Q: What surface of the target does this nanobody cover? The target is a phage gp6-like head-tail connector protein from Bacillus.

Target sequence: MALTLDEAKEYLRIDGDEDDNLVSFFISAAAKHMENAGVKDTESDLYKMAALIYVADAYENRTTANSGTKIAGMILQLR

Starting nanobody: QVQLQESGGGLVQPGGSLRLSCAASGFTSDNFYESWVRQAPGEGREWVSSIIADDGSTYYADSVKGRFTIARDNVKNTLYLLMDSLKSDDTAVYYCARFDLGTLQTSWGQGTQVTVSS

The predicted pose of the binder on its target:
Amino acid sequence: MALTLDEAKEYLRIDGDEDDNLVSFFISAAAKHMENAGVKDTESDLYKMAALIYVADAYENRTTANSGTKIAGMILQLR
Amino acid sequence: QVQLQESGGGLVQPGGSLRLSCAASGFTSDNFYESWVRQAPGEGREWVSSIIADDGSTYYADSVKGRFTIARDNVKNTLYLLMDSLKSDDTAVYYCARFDLGTLQTSWGQGTQVTVSS
Repeated sequence: MALTLDEAKEYLRIDGDEDDNLVSFFISAAAKHMENAGVKDTESDLYKMAALIYVADAYENRTTANSGTKIAGMILQLR
Repeated sequence: QVQLQESGGGLVQPGGSLRLSCAASGFTSDNFYESWVRQAPGEGREWVSSIIADDGSTYYADSVKGRFTIARDNVKNTLYLLMDSLKSDDTAVYYCARFDLGTLQTSWGQGTQVTVSS
């Protein structure tokens, strides 16, 4: 199941909407990273958790530079 | 390794327009995104806009939405930022960046100066 903006904001405990566009971008980047890594199971809770971890890392650091590394083990299970 | 070079900056009056270019050279795939990031004097870097290369999805900071357009020419491997209705607050050095979603490599250009002044 695709990660929604509201789900990501709830996980990150973001109350305002000032960063909505940035968070939406990170959600899309997470999906593309996992697609490139060969993830085929996009409907599981594990997929959504991997996306959340990716987005949380990217948001905390304001960059996706290390976000893929954080979910590498989960990607293997989602193939 | 991808090398990025920005161009198209300059001095423009408020309300004016500019087009920035970011030419990429070197090995490339279609699994990346590119961003424009700007930095005003004495401030941190501010995300402006991003585009995901394979599906063309675009994203904009609220401060530029409706005034700026990000686009790519895939044949020329060149990223653009079309800036309209420029304001003094848009004055900054503009950087392009590419993030490869497979290799996790990030490349940055050296920046181009945009100055909005009457």

A: It covers a helical face running from the target's N21 to N36, plus a loop around T64 and A65. Numbering is sequential along each chain, with no antibody scheme. The structures and binding effects are all model predictions, and experiments might show something different.

Q: What happens with Y33→N, in the binder's CDR1?

A: Predicted affinity falls. The binder's Y33 rests against the target's F25, A29 and T64 and hydrogen bonds to T64, bridging helix and loop. With asparagine, the nanobody has no reliable placement. The shorter side chain probably cannot span that gap. The starting design remains the baseline.

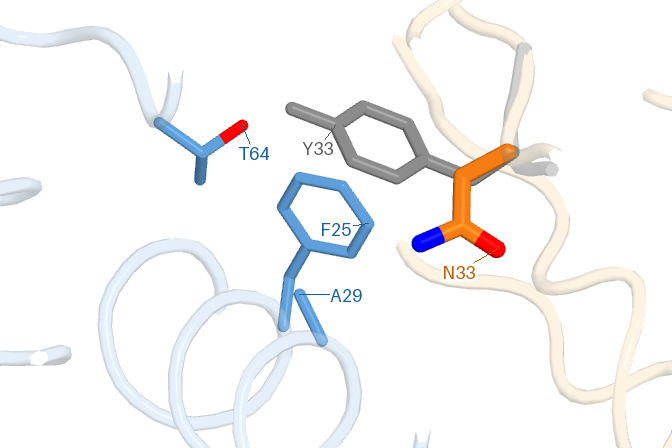
Y33→N overlaid on the earlier pose, with the old side chain gray, the new one orange, and target residues F25, A29 and T64 blue. Each close-up shows one of several predicted models, with close polar atoms joined by dashes; a bond that most other predictions lack is treated as absent in the text.

Q: How about Y59→F in CDR2 together with L104→V in CDR3?

A: Computed binding is about level, so neither is kept. F59 gives up the tyrosine's hydrogen bond to the target's S28 but lies against S24, F25 and S28. L104 leans on the target's H33, whereas valine only grazes H33 and A65. The hydroxyl at 59 looks dispensable, although the substitutions could be offsetting each other.

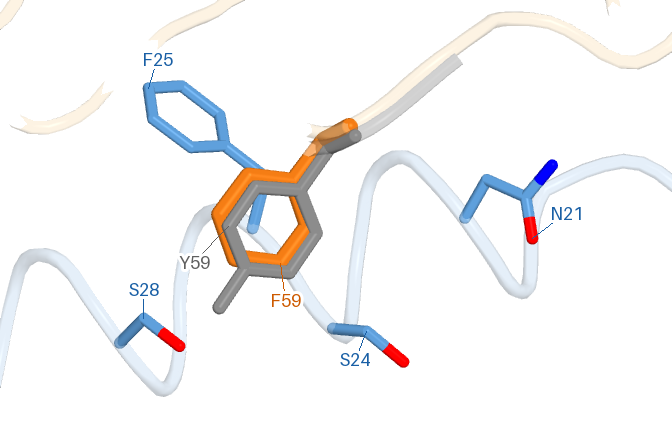
Y59→F beside the target's N21, S24, F25 and S28.

Q: What does I52→F do in CDR2?

A: It comes out ahead in the prediction. Isoleucine contacts only the target's K32, while phenylalanine extends across F25, S28, A29 and K32. A broad ring plausibly suits the space over the small S28 and A29 side chains. Elsewhere, the binder's Y33 loses its packing with A29, and L101 its packing with H33. F52 joins the baseline.

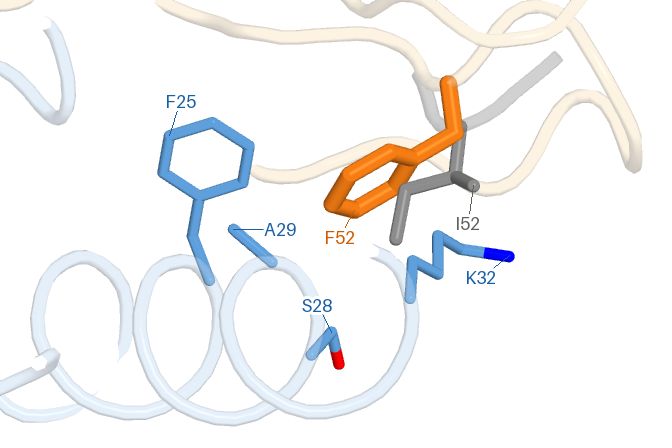
I52→F with target residues F25, S28, A29 and K32.

Q: And D55→Y with Y59→W, both in CDR2?

A: Computed binding goes down sharply. The baseline has a salt bridge from D55 to the target's K32, and Y59 against S24, F25 and S28. This design yields no trustworthy pose. Losing the charge or adding bulk could be responsible, and the pair cannot separate those causes.

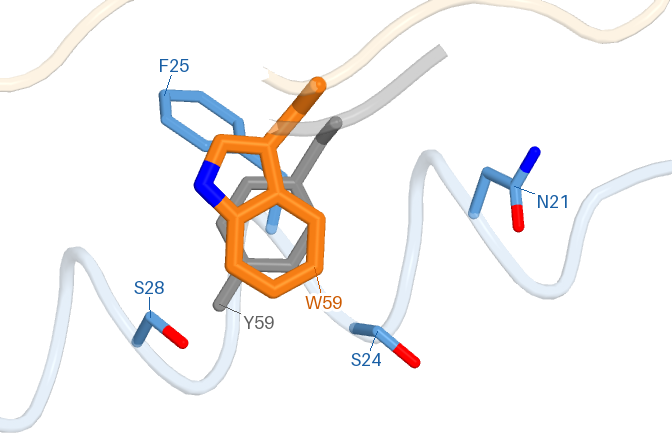
Y59→W near the target's N21, S24, F25 and S28.

Q: What about F52→R?

A: The predicted effect is strongly negative. The ring's contacts along the target helix give way to an uncertain placement. Arginine would bring positive charge to a largely nonpolar patch beside the target's K32, which is a likely source of trouble.

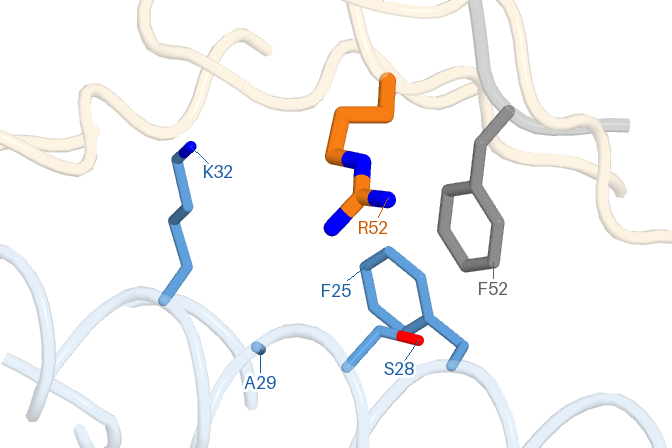
F52→R with the target's F25, S28, A29 and K32.

Q: How does D55→A fare?

A: It comes out far behind in the prediction. Alanine cannot form the salt bridge to the target's K32, and no dependable pose emerges. Since this substitution stands alone, it suggests that the charge pair is an important anchor.

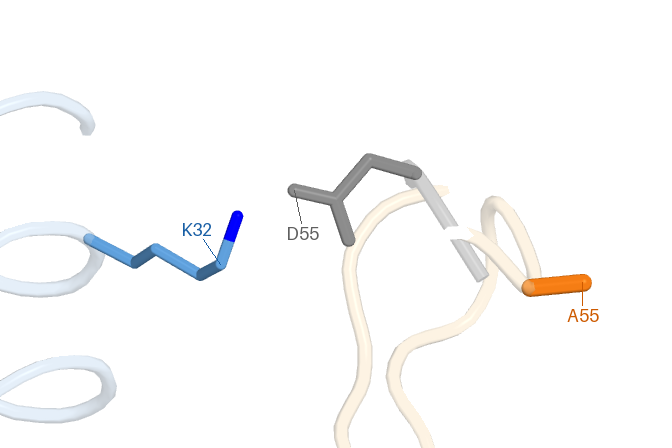
D55→A laid onto the earlier pose, next to the target's K32.

Q: What comes of L101→F in CDR3?

A: Predicted affinity rises substantially. In the baseline, L101 makes a backbone hydrogen bond to the target's H33. Phenylalanine settles against A29, K32, H33 and N36, apparently covering this part of the helix more fully. The binder's F99 also gains contact with the target's A65, while D54 stops packing against K32. F101 is carried forward alongside F52.

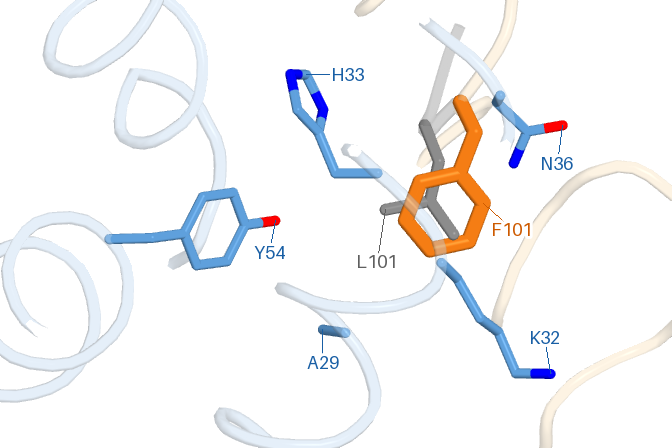
L101→F among target residues A29, K32, H33, N36 and Y54.

Q: What if F52→E is combined with Y59→L?

A: That design is far inferior by the score. Both rings that flank the target's F25 are gone, as is the hydrogen bond to S28, and the binder cannot be placed with confidence. Burying a glutamate is probably costly, but either substitution could contribute.

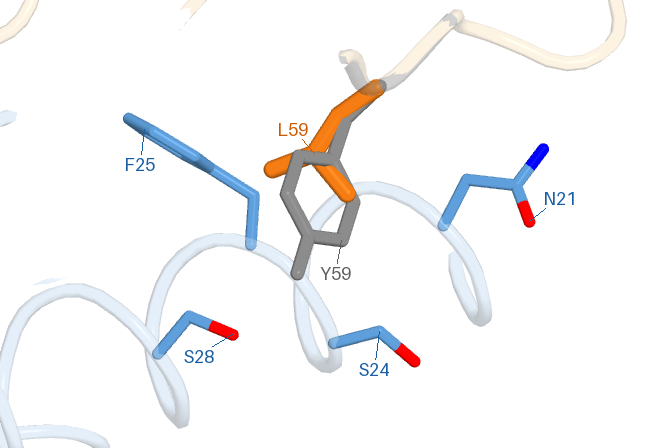
Y59→L overlaid on the earlier pose, with the target's N21, S24, F25 and S28.

Q: What is the result of Y33→S?

A: Computed binding goes down a long way. Serine still touches the target's F25 but loses the tyrosine's packing and hydrogen bond with T64. The binder's framework residue W47 also loses contact with F25. As with asparagine, a small polar side chain seems too short to link helix and loop.

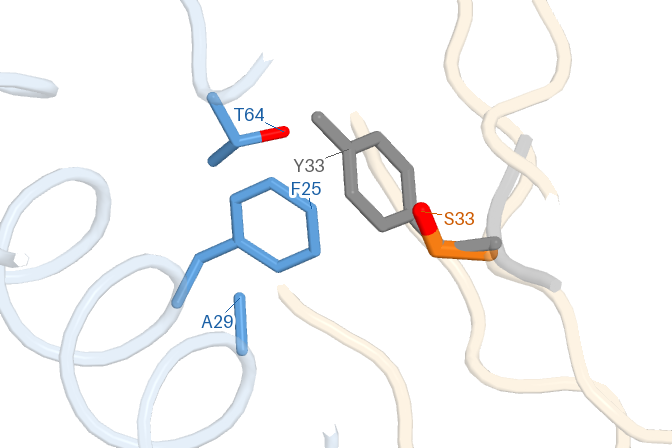
Y33→S with target residues F25, A29 and T64.

Q: How do N31→S in CDR1 and T106→Y in CDR3 work together?

A: Their predicted effect is positive, and both enter the baseline. Serine preserves the asparagine's hydrogen bond to the target's N36. Tyrosine sits against the target's A65, which threonine only brushes, and the binder's D54 regains its packing with K32. Fuller contact with the loop is a reasonable explanation, though neither substitution can be credited alone.

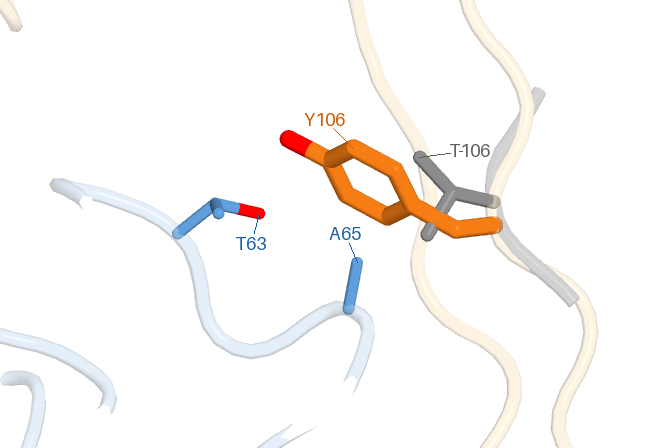
T106→Y beside the target's T63 and A65.

Q: What does F52→I do on this baseline?

A: Predicted affinity falls steeply. Isoleucine here reaches the target's F25 and S28 but misses A29 and K32. The binder's D54 loses its salt bridge to K32, and Y33 trades its packing and hydrogen bond with T64 for contact with A29. New contacts from Y106 to the target's T64 and from W108 to T63 apparently fail to compensate.

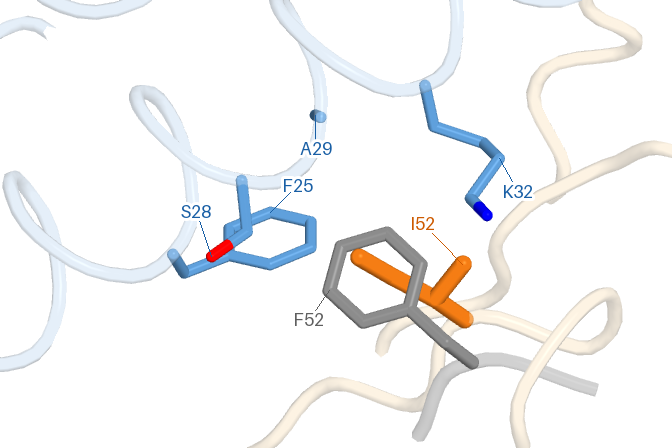
F52→I with target residues F25, S28, A29 and K32.

Q: And D54→E in CDR2, paired with Y59→L?

A: The pair comes out well behind in the prediction. In the baseline, D54 lies against the target's K32 and forms a salt bridge with it, while Y59 engages S24, F25 and S28. The new design has no reliable pose. Glutamate keeps the charge but lengthens the reach, and leucine removes the ring, so the cause stays ambiguous.

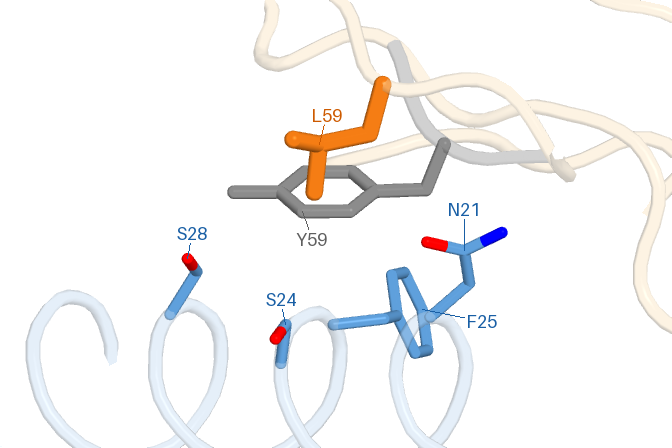
Y59→L near target residues N21, S24, F25 and S28.

Q: What happens with F101→L?

A: The predicted effect is large and negative. Leucine keeps contact with the target's H33 and N36 but lets go of A29 and K32. This mirrors the earlier substitution in the other direction, supporting the idea that the ring's breadth matters.

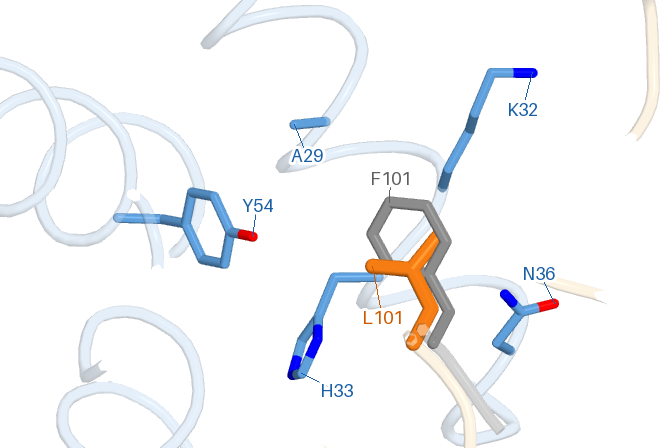
F101→L with the target's A29, K32, H33, N36 and Y54.

Q: How about F99→H in CDR3?

A: It is inferior by the score. F99 only skims the target's H33, T64 and A65, whereas histidine rests against T64 and hydrogen bonds to it. Those contacts do not explain the decline, and F99 stays.

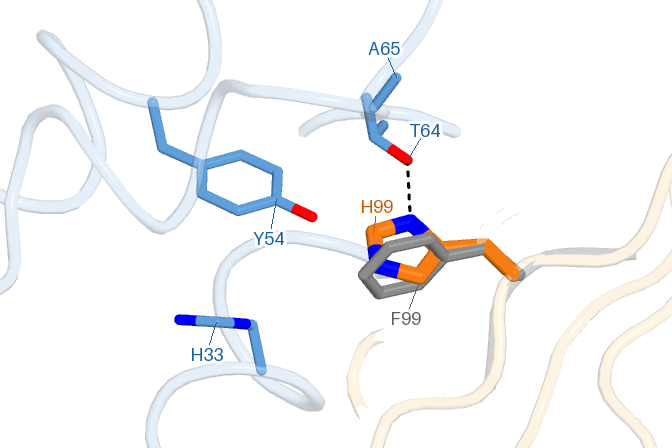
F99→H among target residues H33, Y54, T64 and A65.

Q: Where does F52→M land?

A: It comes out behind in the prediction. Methionine retains the contacts with the target's F25, S28 and A29 but loses K32. A flexible nonpolar chain seems to be only a partial replacement for the flat ring.

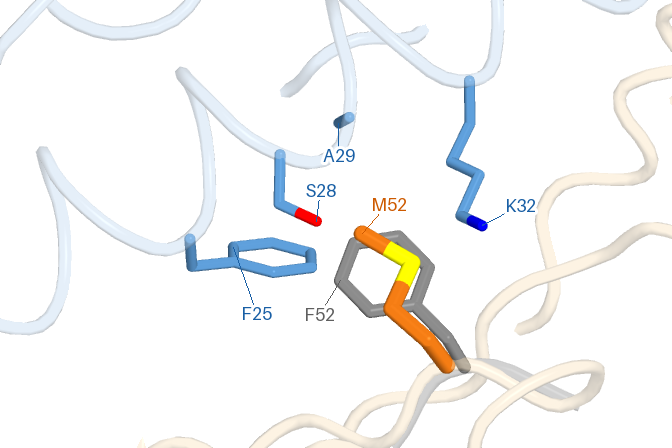
F52→M beside the target's F25, S28, A29 and K32.

Q: What does Y59→R do?

A: Computed binding goes down markedly. Arginine touches the target's N21 and F25, giving up the tyrosine's contact with S24 and its hydrogen bond to S28. Because the design with F59 also lacks that bond yet holds level, losing the ring or adding a charge is the likelier cause.

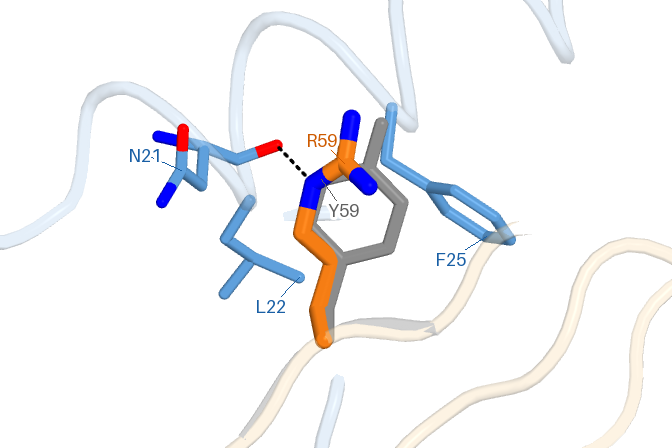
Y59→R with the old binder laid onto the new pose, showing the target's N21, L22 and F25.

Q: What about S50→Y in CDR2?

A: Predicted affinity falls heavily. Serine tucks against the target's F25. Tyrosine contacts L22, F25 and F26 and hydrogen bonds to the backbone of the target's R62, but the pose shifts. The binder's W47 comes away from N21 and L22, and D54 no longer packs against K32. The original arrangement seems to lack room for a ring here.

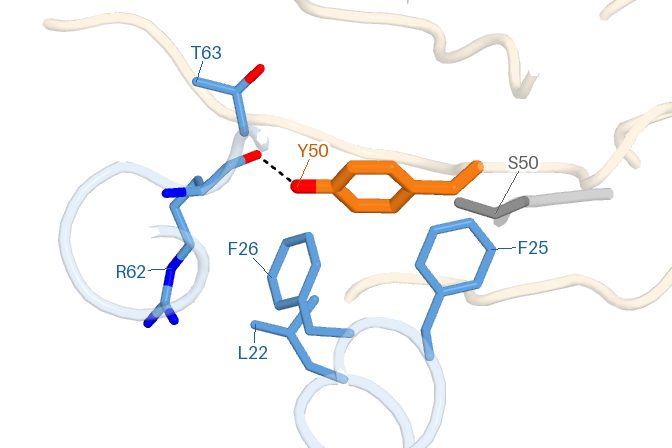
S50→Y with target residues L22, F25, F26, R62 and T63.

Q: How does Y33→E compare?

A: By the score, it is greatly inferior. The nanobody adopts a different pose, with glutamate against the target's M74 instead of tyrosine against F25 and T64. Like asparagine and serine, it presumably cannot replace the combination of ring packing and a hydrogen bond at the tip.

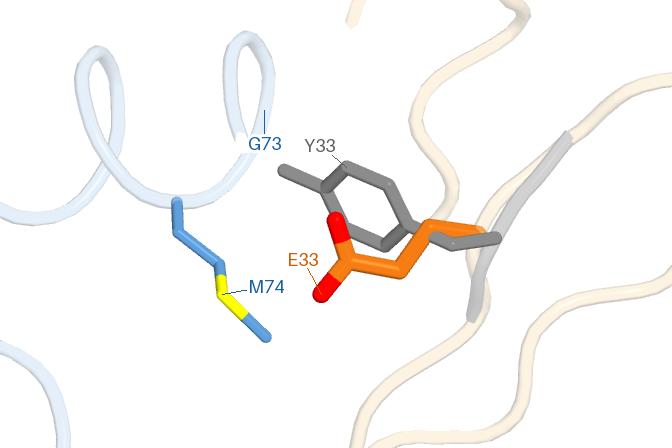
Y33→E with the old binder laid onto the new pose, near the target's G73 and M74.

Q: And Y59→K?

A: The predicted effect is strongly negative. Lysine keeps only the contact with the target's F25, losing S24 and S28. The binder's Y106 picks up T63, while D54 loses its packing with K32. Taken with arginine, this suggests that a flexible, positively charged chain fits this surface poorly.

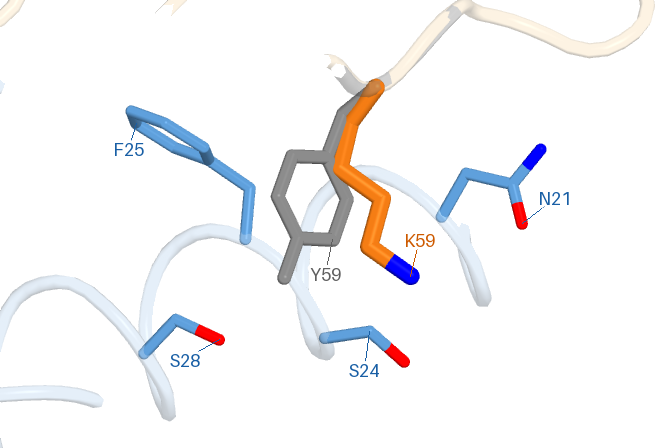
Y59→K beside target residues N21, S24, F25 and S28.

Q: Which design is best overall?

A: It is the one carrying N31→S, I52→F, L101→F and T106→Y. It comes out far ahead of the start in the prediction, and its interface is modelled with confidence.

Its sequence: QVQLQESGGGLVQPGGSLRLSCAASGFTSDSFYESWVRQAPGEGREWVSSIFADDGSTYYADSVKGRFTIARDNVKNTLYLLMDSLKSDDTAVYYCARFDFGTLQYSWGQGTQVTVSS

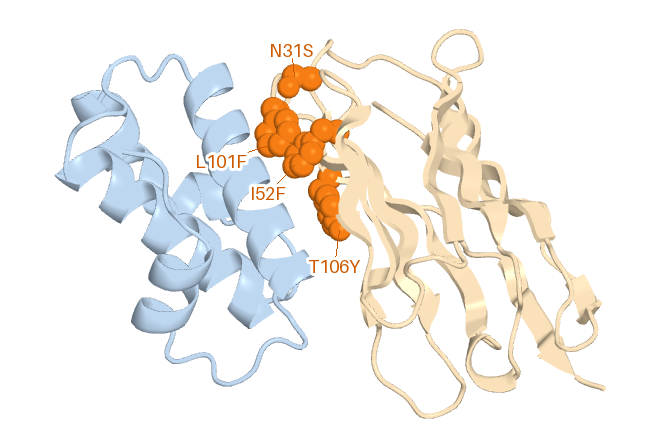
The whole final complex, with the target pale blue, the binder pale orange, and side chains that differ from the start as orange spheres.

Q: So what does this target want from a binder?

A: The predictions favor aromatic rings along its helix. The binder's F52 covers the target's F25, S28, A29 and K32, and F101 continues to H33 and N36. Y33 links the target's F25 to T64 in the loop, while Y59 covers S24 and F25, where phenylalanine may also serve. Beside the target's K32, they favor the aspartates at 54 and 55, with the clearer evidence for 55.

At the edges, the binder's W47 lies against N21, L22 and F25, and D62 and the backbone of Y60 hydrogen bond to N21. The binder's S31 and Y106, facing N36 and A65, are favored as a pair.

The predictions disfavor small polar or acidic residues at binder position 33, charged or aliphatic ones at 52, leucine at 101, positive charge at 59, and removal of the acid at 55. They also prefer serine to tyrosine at 50 and phenylalanine to histidine at 99, even though each replacement makes a new hydrogen bond.